# An antibody meets the strands and loops of transthyretin

How do you grip a surface where oily side chains lie beside charges and exposed backbone? The oily parts favor burial, while the polar groups give up their water reluctantly unless a partner replaces it. That is our problem on chicken transthyretin, a thyroid hormone carrier, and our binder is an antibody Fv.

Here is the target: APLVSHGSVDSKCPLMVKVLDAVRGSPAANVAVKVFKKAADGTWQDFATGKTTEFGEIHELTTEEQFVEGVYRVEFDTSSYWKGLGLSPFHEYADVVFTANDSGHRHYTIAALLSPFSYSTTAVVSDPQE

And here is the starting design: VH: QVELVQSGAEVKKPGESLKISCKGSGYSFDDDAVGWVRQAPGKGLEWMGEIFPLFDKSEYSPSFQGQVTISADKSISTAYLQWSSLKASDTAMYYCARLGNGPGGLEYWGQGTLVTVSS VL: DIALTQPASVSGSPGQSITISCTGTSSDIGRHNFVSWYQQHPGKAPKLMIYEVSKRPSGVSNRFSGSKSGNTASLTISGLQAEDEADYYCSSYDLSLNLKVFGGGTKLTVL

Predicted complex (target, then binder):
Amino acid sequence: APLVSHGSVDSKCPLMVKVLDAVRGSPAANVAVKVFKKAADGTWQDFATGKTTEFGEIHELTTEEQFVEGVYRVEFDTSSYWKGLGLSPFHEYADVVFTANDSGHRHYTIAALLSPFSYSTTAVVSDPQE
Amino acid sequence: QVELVQSGAEVKKPGESLKISCKGSGYSFDDDAVGWVRQAPGKGLEWMGEIFPLFDKSEYSPSFQGQVTISADKSISTAYLQWSSLKASDTAMYYCARLGNGPGGLEYWGQGTLVTVSS
Amino acid sequence: DIALTQPASVSGSPGQSITISCTGTSSDIGRHNFVSWYQQHPGKAPKLMIYEVSKRPSGVSNRFSGSKSGNTASLTISGLQAEDEADYYCSSYDLSLNLKVFGGGTKLTVL
Repeated sequence: APLVSHGSVDSKCPLMVKVLDAVRGSPAANVAVKVFKKAADGTWQDFATGKTTEFGEIHELTTEEQFVEGVYRVEFDTSSYWKGLGLSPFHEYADVVFTANDSGHRHYTIAALLSPFSYSTTAVVSDPQE
Repeated sequence: QVELVQSGAEVKKPGESLKISCKGSGYSFDDDAVGWVRQAPGKGLEWMGEIFPLFDKSEYSPSFQGQVTISADKSISTAYLQWSSLKASDTAMYYCARLGNGPGGLEYWGQGTLVTVSS
Repeated sequence: DIALTQPASVSGSPGQSITISCTGTSSDIGRHNFVSWYQQHPGKAPKLMIYEVSKRPSGVSNRFSGSKSGNTASLTISGLQAEDEADYYCSSYDLSLNLKVFGGGTKLTVL
């Protein structure tokens, strides 16, 4: 049977994002997202990119094979989102930095709730089936 | 078919507690905020506040901050509005509504819960 | 506290056009396009008529239109009909409060 979680049917999604718009109270579509992984020298390396769907989600940011242990930064281009709606937001972007897979492989959903002058984030972490 | 079904009418005395509910179906409960709107008899609509269930984050209009509690149980797709000590002035119709059709658009409304507080 | 100002009542004859105003400030009306309008018949839940200033949900007659100028939003009902007799509320998002707000409501009478 397919694994259904926040709209993903056909693949295992080790790293997902979910973005909601606090003004509209609904998913935030077309939010650009960049993901970085911390290198051994402490610099951030490009890891993945995507754009949220009409459901505020990004599937296929990475694969189980690529998503190894490490420190990751998920960066949401919130300023472009708000400017596209005719607002002048406070933040240039929003980001979430976390350590992944340090106690075995897990699946992560990084969620952001966006307002023009504030944002909130939460994480949902699960152990894949088996 | 999006539906918001609210709990039934309540008749209460001042000082009693009350928790009313709004159950959502036909959509992903976590994808949208649930708002609460008060309408006192013969009066207009007042925004009370909202909850974003995925974040368990409630926001309140200033007039209602500290007066009510807005909460949700995602496992049963239900939002709640709660008083610890009712007042006669809490007599009103209470609507829940789904925030999700454009900025500020409340497209789907519950049927309302009439709360009557009298001694 | 900060509320959107609507006339308490308006009236019109069948077939006429009427306009209901909703006046706020730059933080709730002037600086963005997140204005909506609701129709409420007695004993019923409100119905969304206009969102994003001028957009109509599916199933809402094109006799209903919305606009905004400065800090004032307007709902216009053309070809007024008896069933349009109802209370009308504007609503917007207040950027300084980070919350939705409603206007005081307007009773429309069709004479």

Every structure and binding outcome here comes from a computational prediction, with nothing measured. Numbering is sequential along each chain, with no antibody scheme, and binder residues are labelled heavy or light.

At the start, heavy F52 and F55 of CDR-H2 cover a hydrophobic patch around target L20 and L113. CDR-H3 and the light chain meet the turn from target A22 to G25, and heavy D31 pairs with target K18. We compare each mutant with the incumbent, the best design so far, from which it is made.

## The heavy loops at the target's turn

We begin with heavy D32Y, A33S, G102S and P103K. Heavy D32 grazes target G25 through P27, heavy A33 grazes G25, and heavy G102 brushes target R24, on which heavy P103 rests. Predicted stability is about unchanged. Heavy Y32 now lies against target S26 and P27, and the serines form hydrogen bonds along the turn, but heavy K103 hardly reaches R24. Gains and losses may cancel.

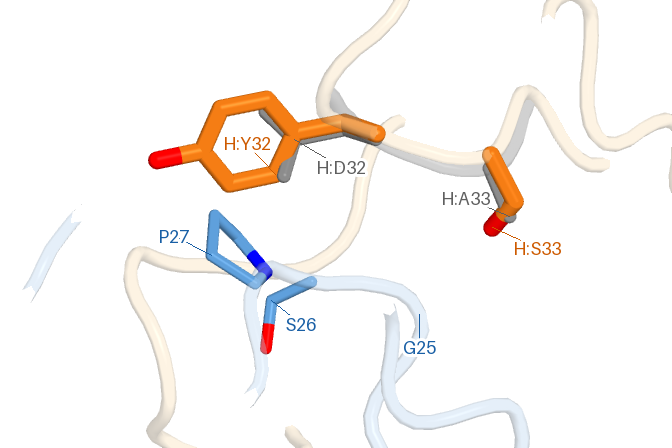
Heavy D32Y and A33S beside target G25, S26 and P27, with old side chains gray, new ones orange and target residues blue. Here and below, any dashes link polar atoms that lie close in one sampled model; the text counts only contacts that most of the models share.

Now take heavy G102Y, replacing the glycine that brushes target R24. The modelled complex is about as stable as before. The pose shifts, yet the tyrosine finds no lasting partner, which probably explains why its bulk adds nothing.

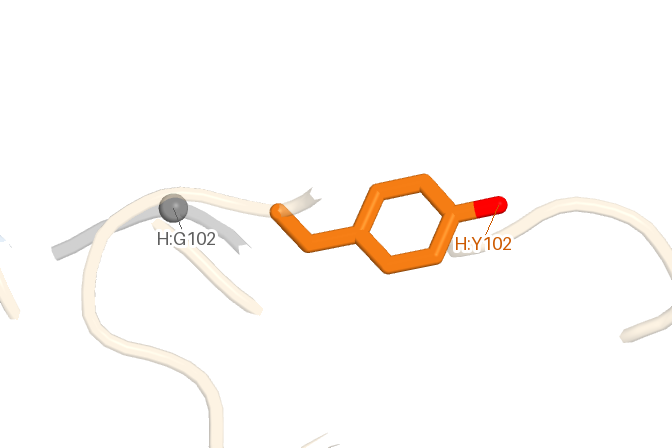
Heavy G102Y, with the old binder laid onto the new pose.

The next mutant combines heavy D31H, G100S, G102E and P103E. The aspartate pairs with target K18 near the like-charged E57, the glycines skim the turn, and the proline leans on target R24. This set is predicted to destabilize the complex. In a shifted pose, heavy S100 hydrogen-bonds to target G25, but the histidine trades the salt bridge for a hydrogen bond and packing, and neither glutamate engages R24. The lost charge pair may contribute, though we cannot separate the edits.

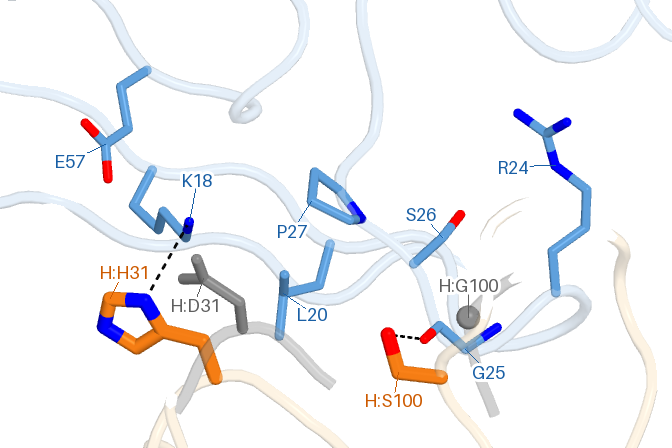
Heavy D31H and G100S among target K18, E57 and R24 through P27.

What about heavy G102S alone, at that same glancing contact with target R24? The prediction is essentially level. This time the serine holds no steady contact, so its earlier hydrogen bonds seem to depend on the accompanying edits.

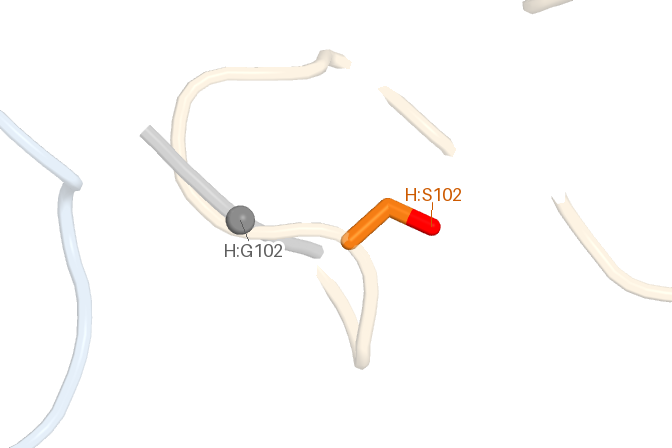
Heavy G102S, with the earlier binder superimposed on the new pose.

At the base of CDR-H3, heavy L99P replaces a leucine resting on target G25. The edit is predicted to stabilize the complex, and this mutant becomes the incumbent. Proline touches both G25 and S26, heavy A33 and F52 close onto G25, and light E52 gains a salt bridge to target R24. Glycine has no side chain to keep neighbors away, so a compact, rigid proline plausibly lets the loops settle closer.

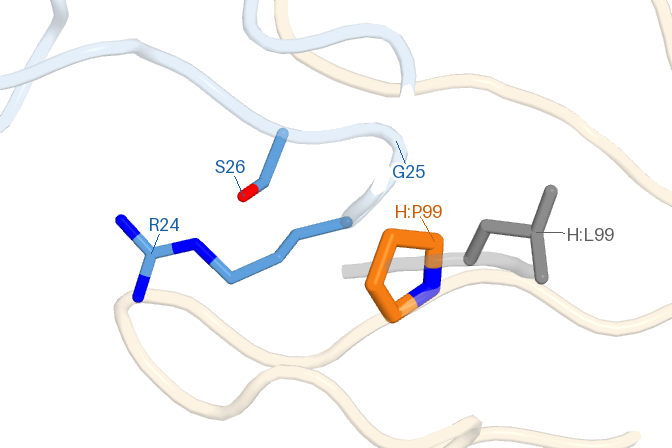
Heavy L99P beside target R24, G25 and S26.

## The hydrophobic patches and their borders

Over in CDR-L1, light F34V replaces a ring spanning target V23, R24, L85 and L87. The computed result is a destabilized complex. Valine only grazes R24, and the salt bridge from light E52 disappears. It is probably too short to connect the turn with the target's leucines.

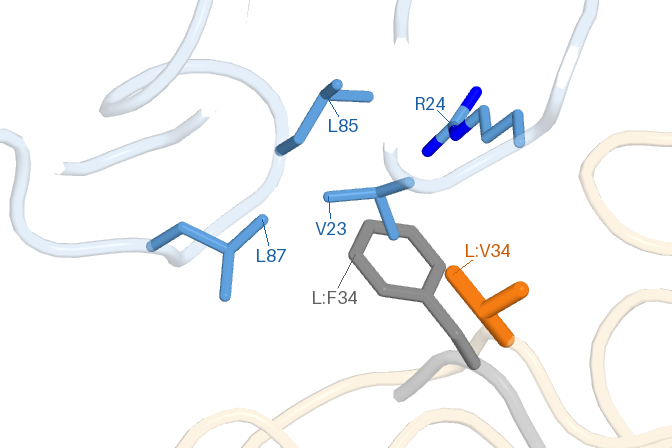
Light F34V with target V23, R24, L85 and L87.

Heavy F55I changes the ring lying across target L20, A111, A112, L113 and T122. Isoleucine is predicted to destabilize the complex. It retains only L20 and L113, and light F34 loses some packing too. A branched side chain apparently covers these strands less well than a broad, flat one.

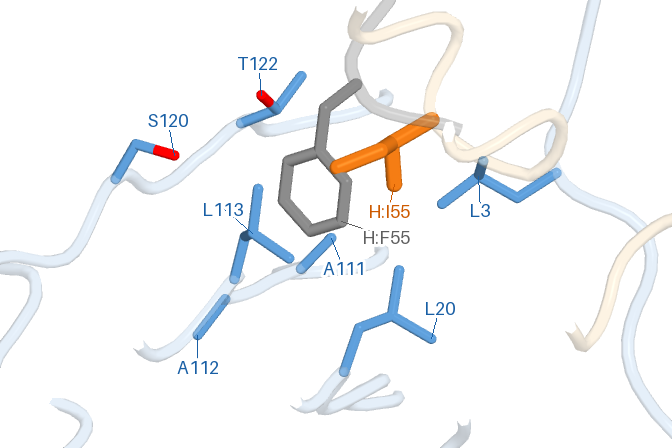
Heavy F55I against target L20, A111 through L113, and T122.

Light D28N removes a charge from a CDR-L1 residue with no steady target contact. Stability, as modelled, hardly moves. The asparagine also stays clear of the target, which likely explains the indifference.

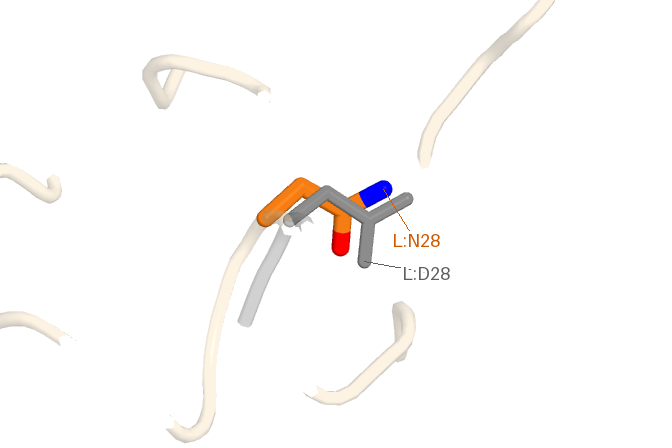
Light D28N, with no target residue near enough to draw.

Heavy D31V removes a charge in CDR-H1, one that attracts target K18 but sits close to target E57. Here we get predicted destabilization. Valine lies against target K18 and P27, but the salt bridge is gone, and heavy F52 and P99 slip off target G25. As with the histidine mutant, the suggestion is that the attraction outweighs the nearby repulsion.

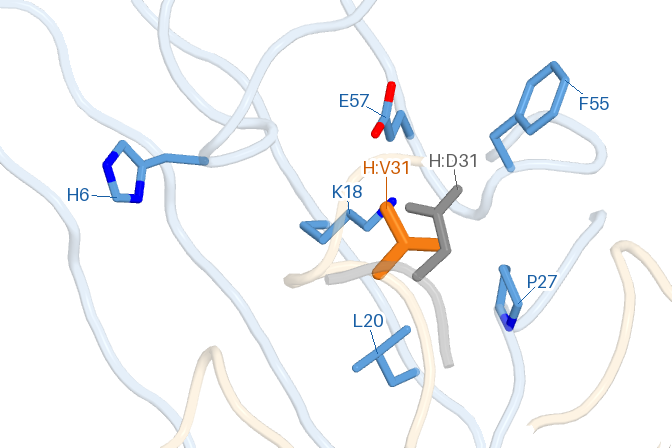
Heavy D31V near target K18, P27 and E57.

Next, heavy G104W puts a large ring where glycine just brushes target R24. It is predicted to leave stability much the same. Tryptophan covers target V23 and R24 and hydrogen-bonds to the V23 backbone, while light F34 and E52 lose their hold on R24. One set of contacts seems simply to replace another.

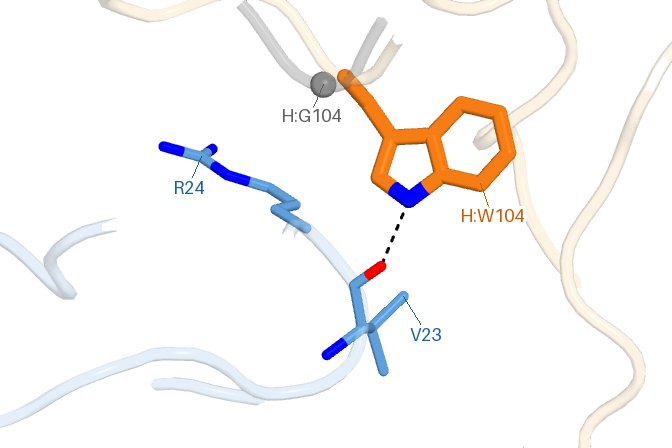
Heavy G104W beside target V23 and R24.

Light R31A trims an arginine that skims target G86 and L87. The computed effect is negligible. Alanine skims the same residues, so the long, charged side chain appears dispensable.

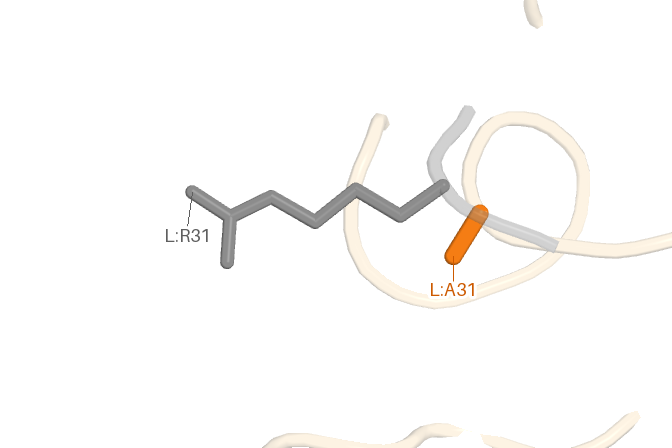
Light R31A, shown without target residues.

Now we combine heavy S28Q, F52V and P99T with light H32I. The serine touches target H6; the phenylalanine, A22, G25 and L113; the proline, G25 and S26; and the histidine, L87. Together the edits are predicted to destabilize the complex. The pose shifts, glutamine loses H6, and valine keeps only L113. Threonine hydrogen-bonds to G25 and isoleucine retains L87, but heavy A33 loses its backbone hydrogen bond to G25. A poorer fit around the turn is plausible, with no single edit to blame.

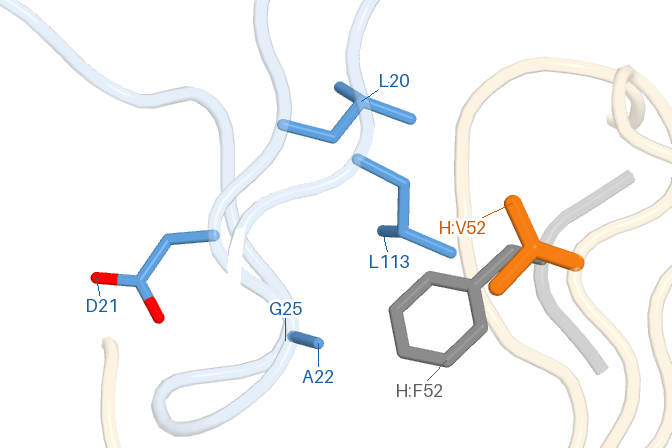
Heavy F52V with target A22, G25 and L113.

Another mutant joins heavy D32T, A33W and F55I with light F34L. The aspartate grazes target G25 through P27, the alanine bonds to the G25 backbone, and the phenylalanines cover the patches around target L113 and L87. The prediction is strong destabilization. In a shifted pose, threonine and tryptophan find target backbone hydrogen bonds, but both aliphatic replacements cover less than the rings did. Thinner packing on both patches, perhaps with crowding by tryptophan, could account for it.

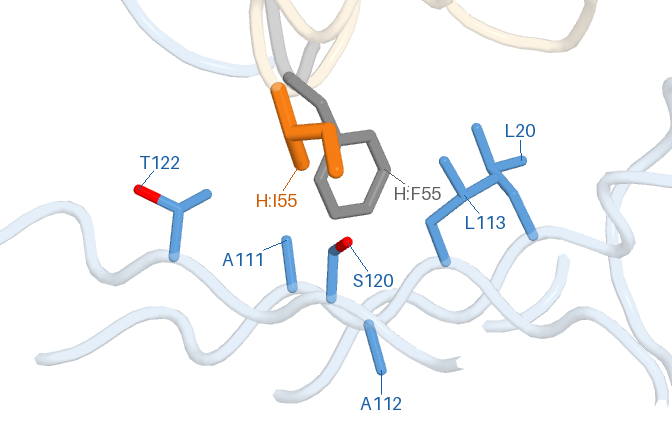
Heavy F55I over target L20, A111, L113 and T122.

## CDR-H1 and the neighboring strands

Our incumbent still carries only heavy L99P. Heavy S28K replaces a serine resting against target H6, and the complex is predicted to be neither stabilized nor destabilized. Lysine forms a salt bridge with target E57, while heavy F52 and L54 each give up some packing. A charge pair at the rim may be worth little when water competes for it.

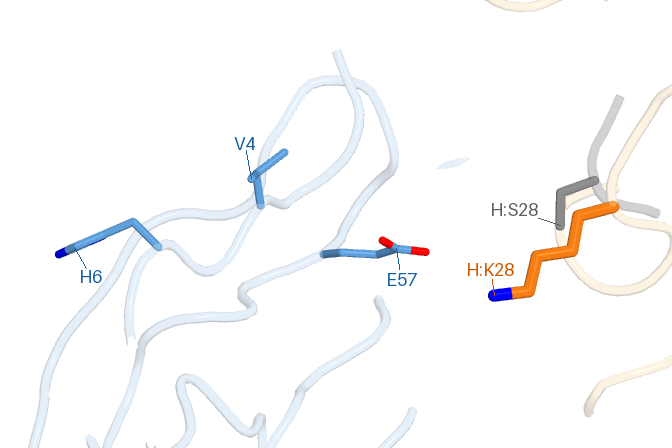
Heavy S28K near target V4, H6 and E57.

Try heavy S28H at that same contact with target H6. Again, modelled stability stays about level. Histidine keeps the packing and adds a hydrogen bond to the H6 backbone. The target's N-terminal stretch may be too flexible here to reward it.

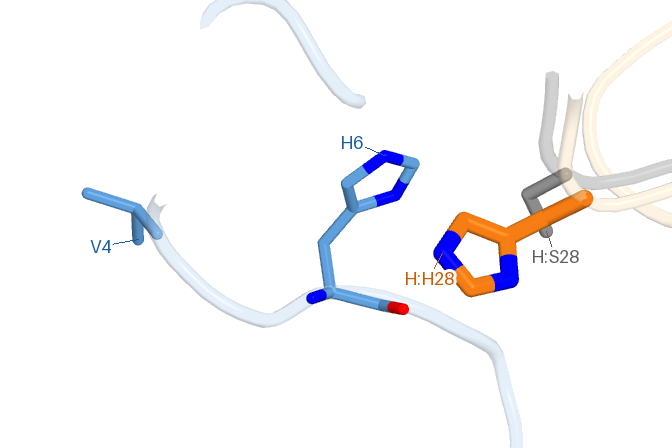
Heavy S28H beside target V4 and H6.

Heavy F55W enlarges the ring covering target L20, A111 through L113, and T122. No appreciable change in stability is predicted. Tryptophan extends to target S120 and T121 and adds hydrogen bonds to the backbone, but the pose shifts, breaking the heavy D31 salt bridge and the bond from heavy A33 to target G25. The local gain seems to be paid for elsewhere.

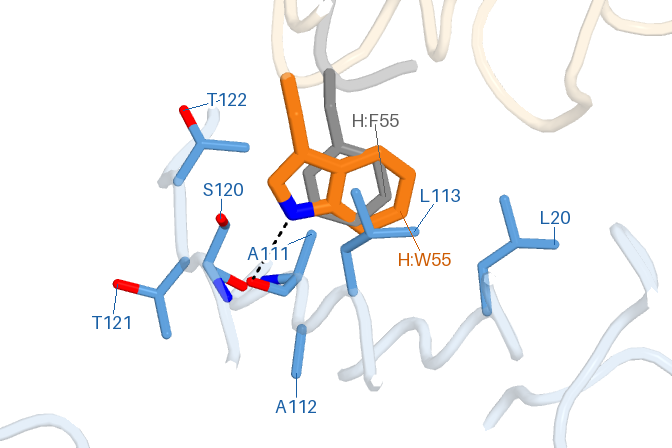
Heavy F55W across target L20, A111 through L113, and S120 through T122.

Now heavy D32Y comes alone, replacing the aspartate that grazes target G25, S26 and P27. It is predicted to stabilize the complex slightly, and it joins heavy L99P in the incumbent. Tyrosine lies against S26 and P27 with other contacts undisturbed. Aromatic rings pair well with proline, a likely source of the gain. In our first mutant, the other edits or the different background may have hidden so small an effect.

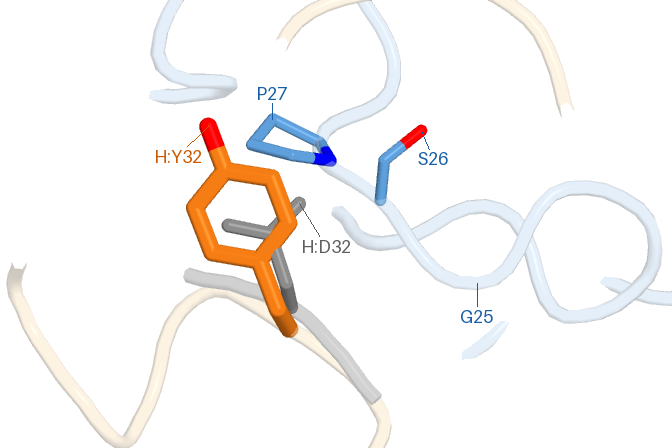
Heavy D32Y with target G25, S26 and P27.

## Across the heavy and light loops

Consider heavy F52V, F55V and P103E with light F34M. The heavy rings cover target A22, G25 and the patch around L113, the proline now only brushes target R24, and the light ring spans target V23, R24, L85 and L87. This mutant is predicted to destabilize the complex slightly. The valines and glutamate scarcely reach the target, and methionine keeps only R24. Lost packing fits the direction, but the contacts do not explain why the penalty is so mild.

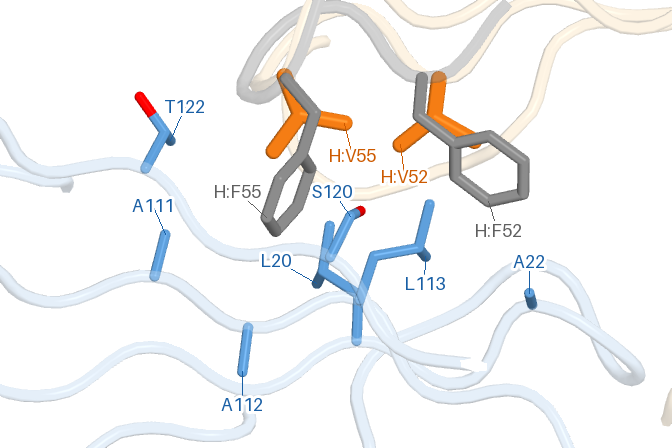
Heavy F55V and F52V near target L20, A22, L113 and T122.

Then take heavy N101Y and P103H with light R31A and N98E. Neither asparagine has a steady target contact, while the proline brushes target R24 and the arginine skims target G86 and L87. The combination is predicted to stabilize the complex, and all its edits enter the incumbent. Heavy Y101 nestles against target A1, P2, P27 and E54, hydrogen-bonding to the E54 backbone. Light E98 hydrogen-bonds to target S118 and the F117 backbone. The histidine and alanine make only glancing contact, and light R31A was neutral alone. The tyrosine and glutamate therefore look like the contributors, though neither is tested separately.

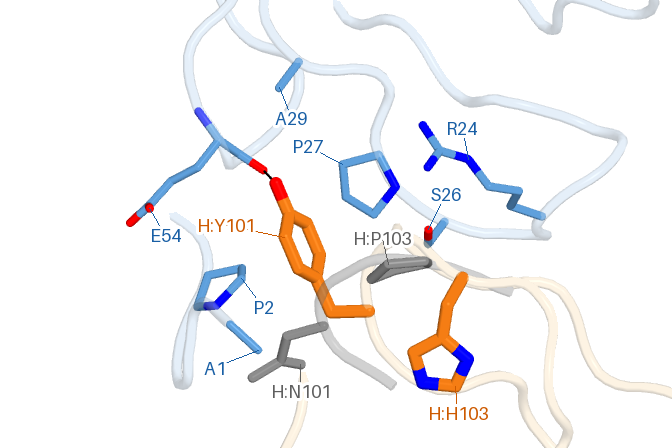
Heavy N101Y and P103H among target A1, P2, R24, P27 and E54.

## The whole interface

That mutant is the best of the series, carrying heavy D32Y, L99P, N101Y and P103H with light R31A and N98E. Relative to the start, these edits are predicted to stabilize the complex greatly, and the interface is modelled with confidence.

Here is its sequence: VH: QVELVQSGAEVKKPGESLKISCKGSGYSFDDYAVGWVRQAPGKGLEWMGEIFPLFDKSEYSPSFQGQVTISADKSISTAYLQWSSLKASDTAMYYCARPGYGHGGLEYWGQGTLVTVSS VL: DIALTQPASVSGSPGQSITISCTGTSSDIGAHNFVSWYQQHPGKAPKLMIYEVSKRPSGVSNRFSGSKSGNTASLTISGLQAEDEADYYCSSYDLSLELKVFGGGTKLTVL

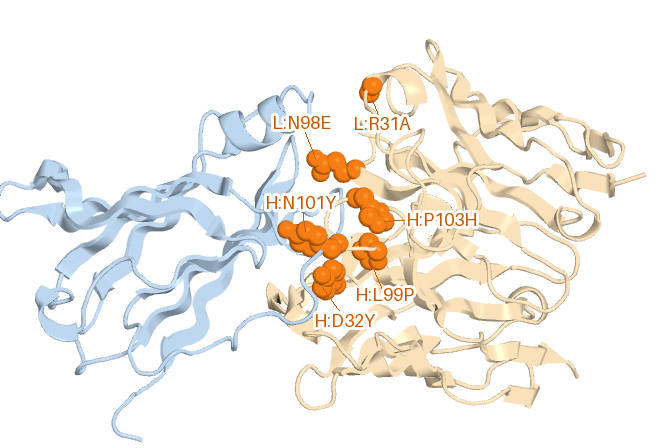
The whole final complex, with the target pale blue, the binder pale orange and side chains that differ from the start as orange spheres.

So what does this target want? The predictions favor aromatic cover on both hydrophobic patches: heavy F55, with F52 alongside, around target L20 and L113, and light F34 between target V23 and L87. They favor a close fit at target G25, made by small heavy A33 and rigid heavy P99, and acidic partners for target K18 and R24, supplied by heavy D31 and light E52.

Around that core, they slightly favor tyrosine at heavy 32, against target P27. They also favor a combination that widens the interface with tyrosine at heavy 101 and a hydrogen-bonding glutamate at light 98.

They argue against shrinking the central rings to aliphatic side chains or giving up the charge at heavy 31. And they offer little for extra bulk at heavy 55 or 104, where new contacts arrive at the expense of existing ones.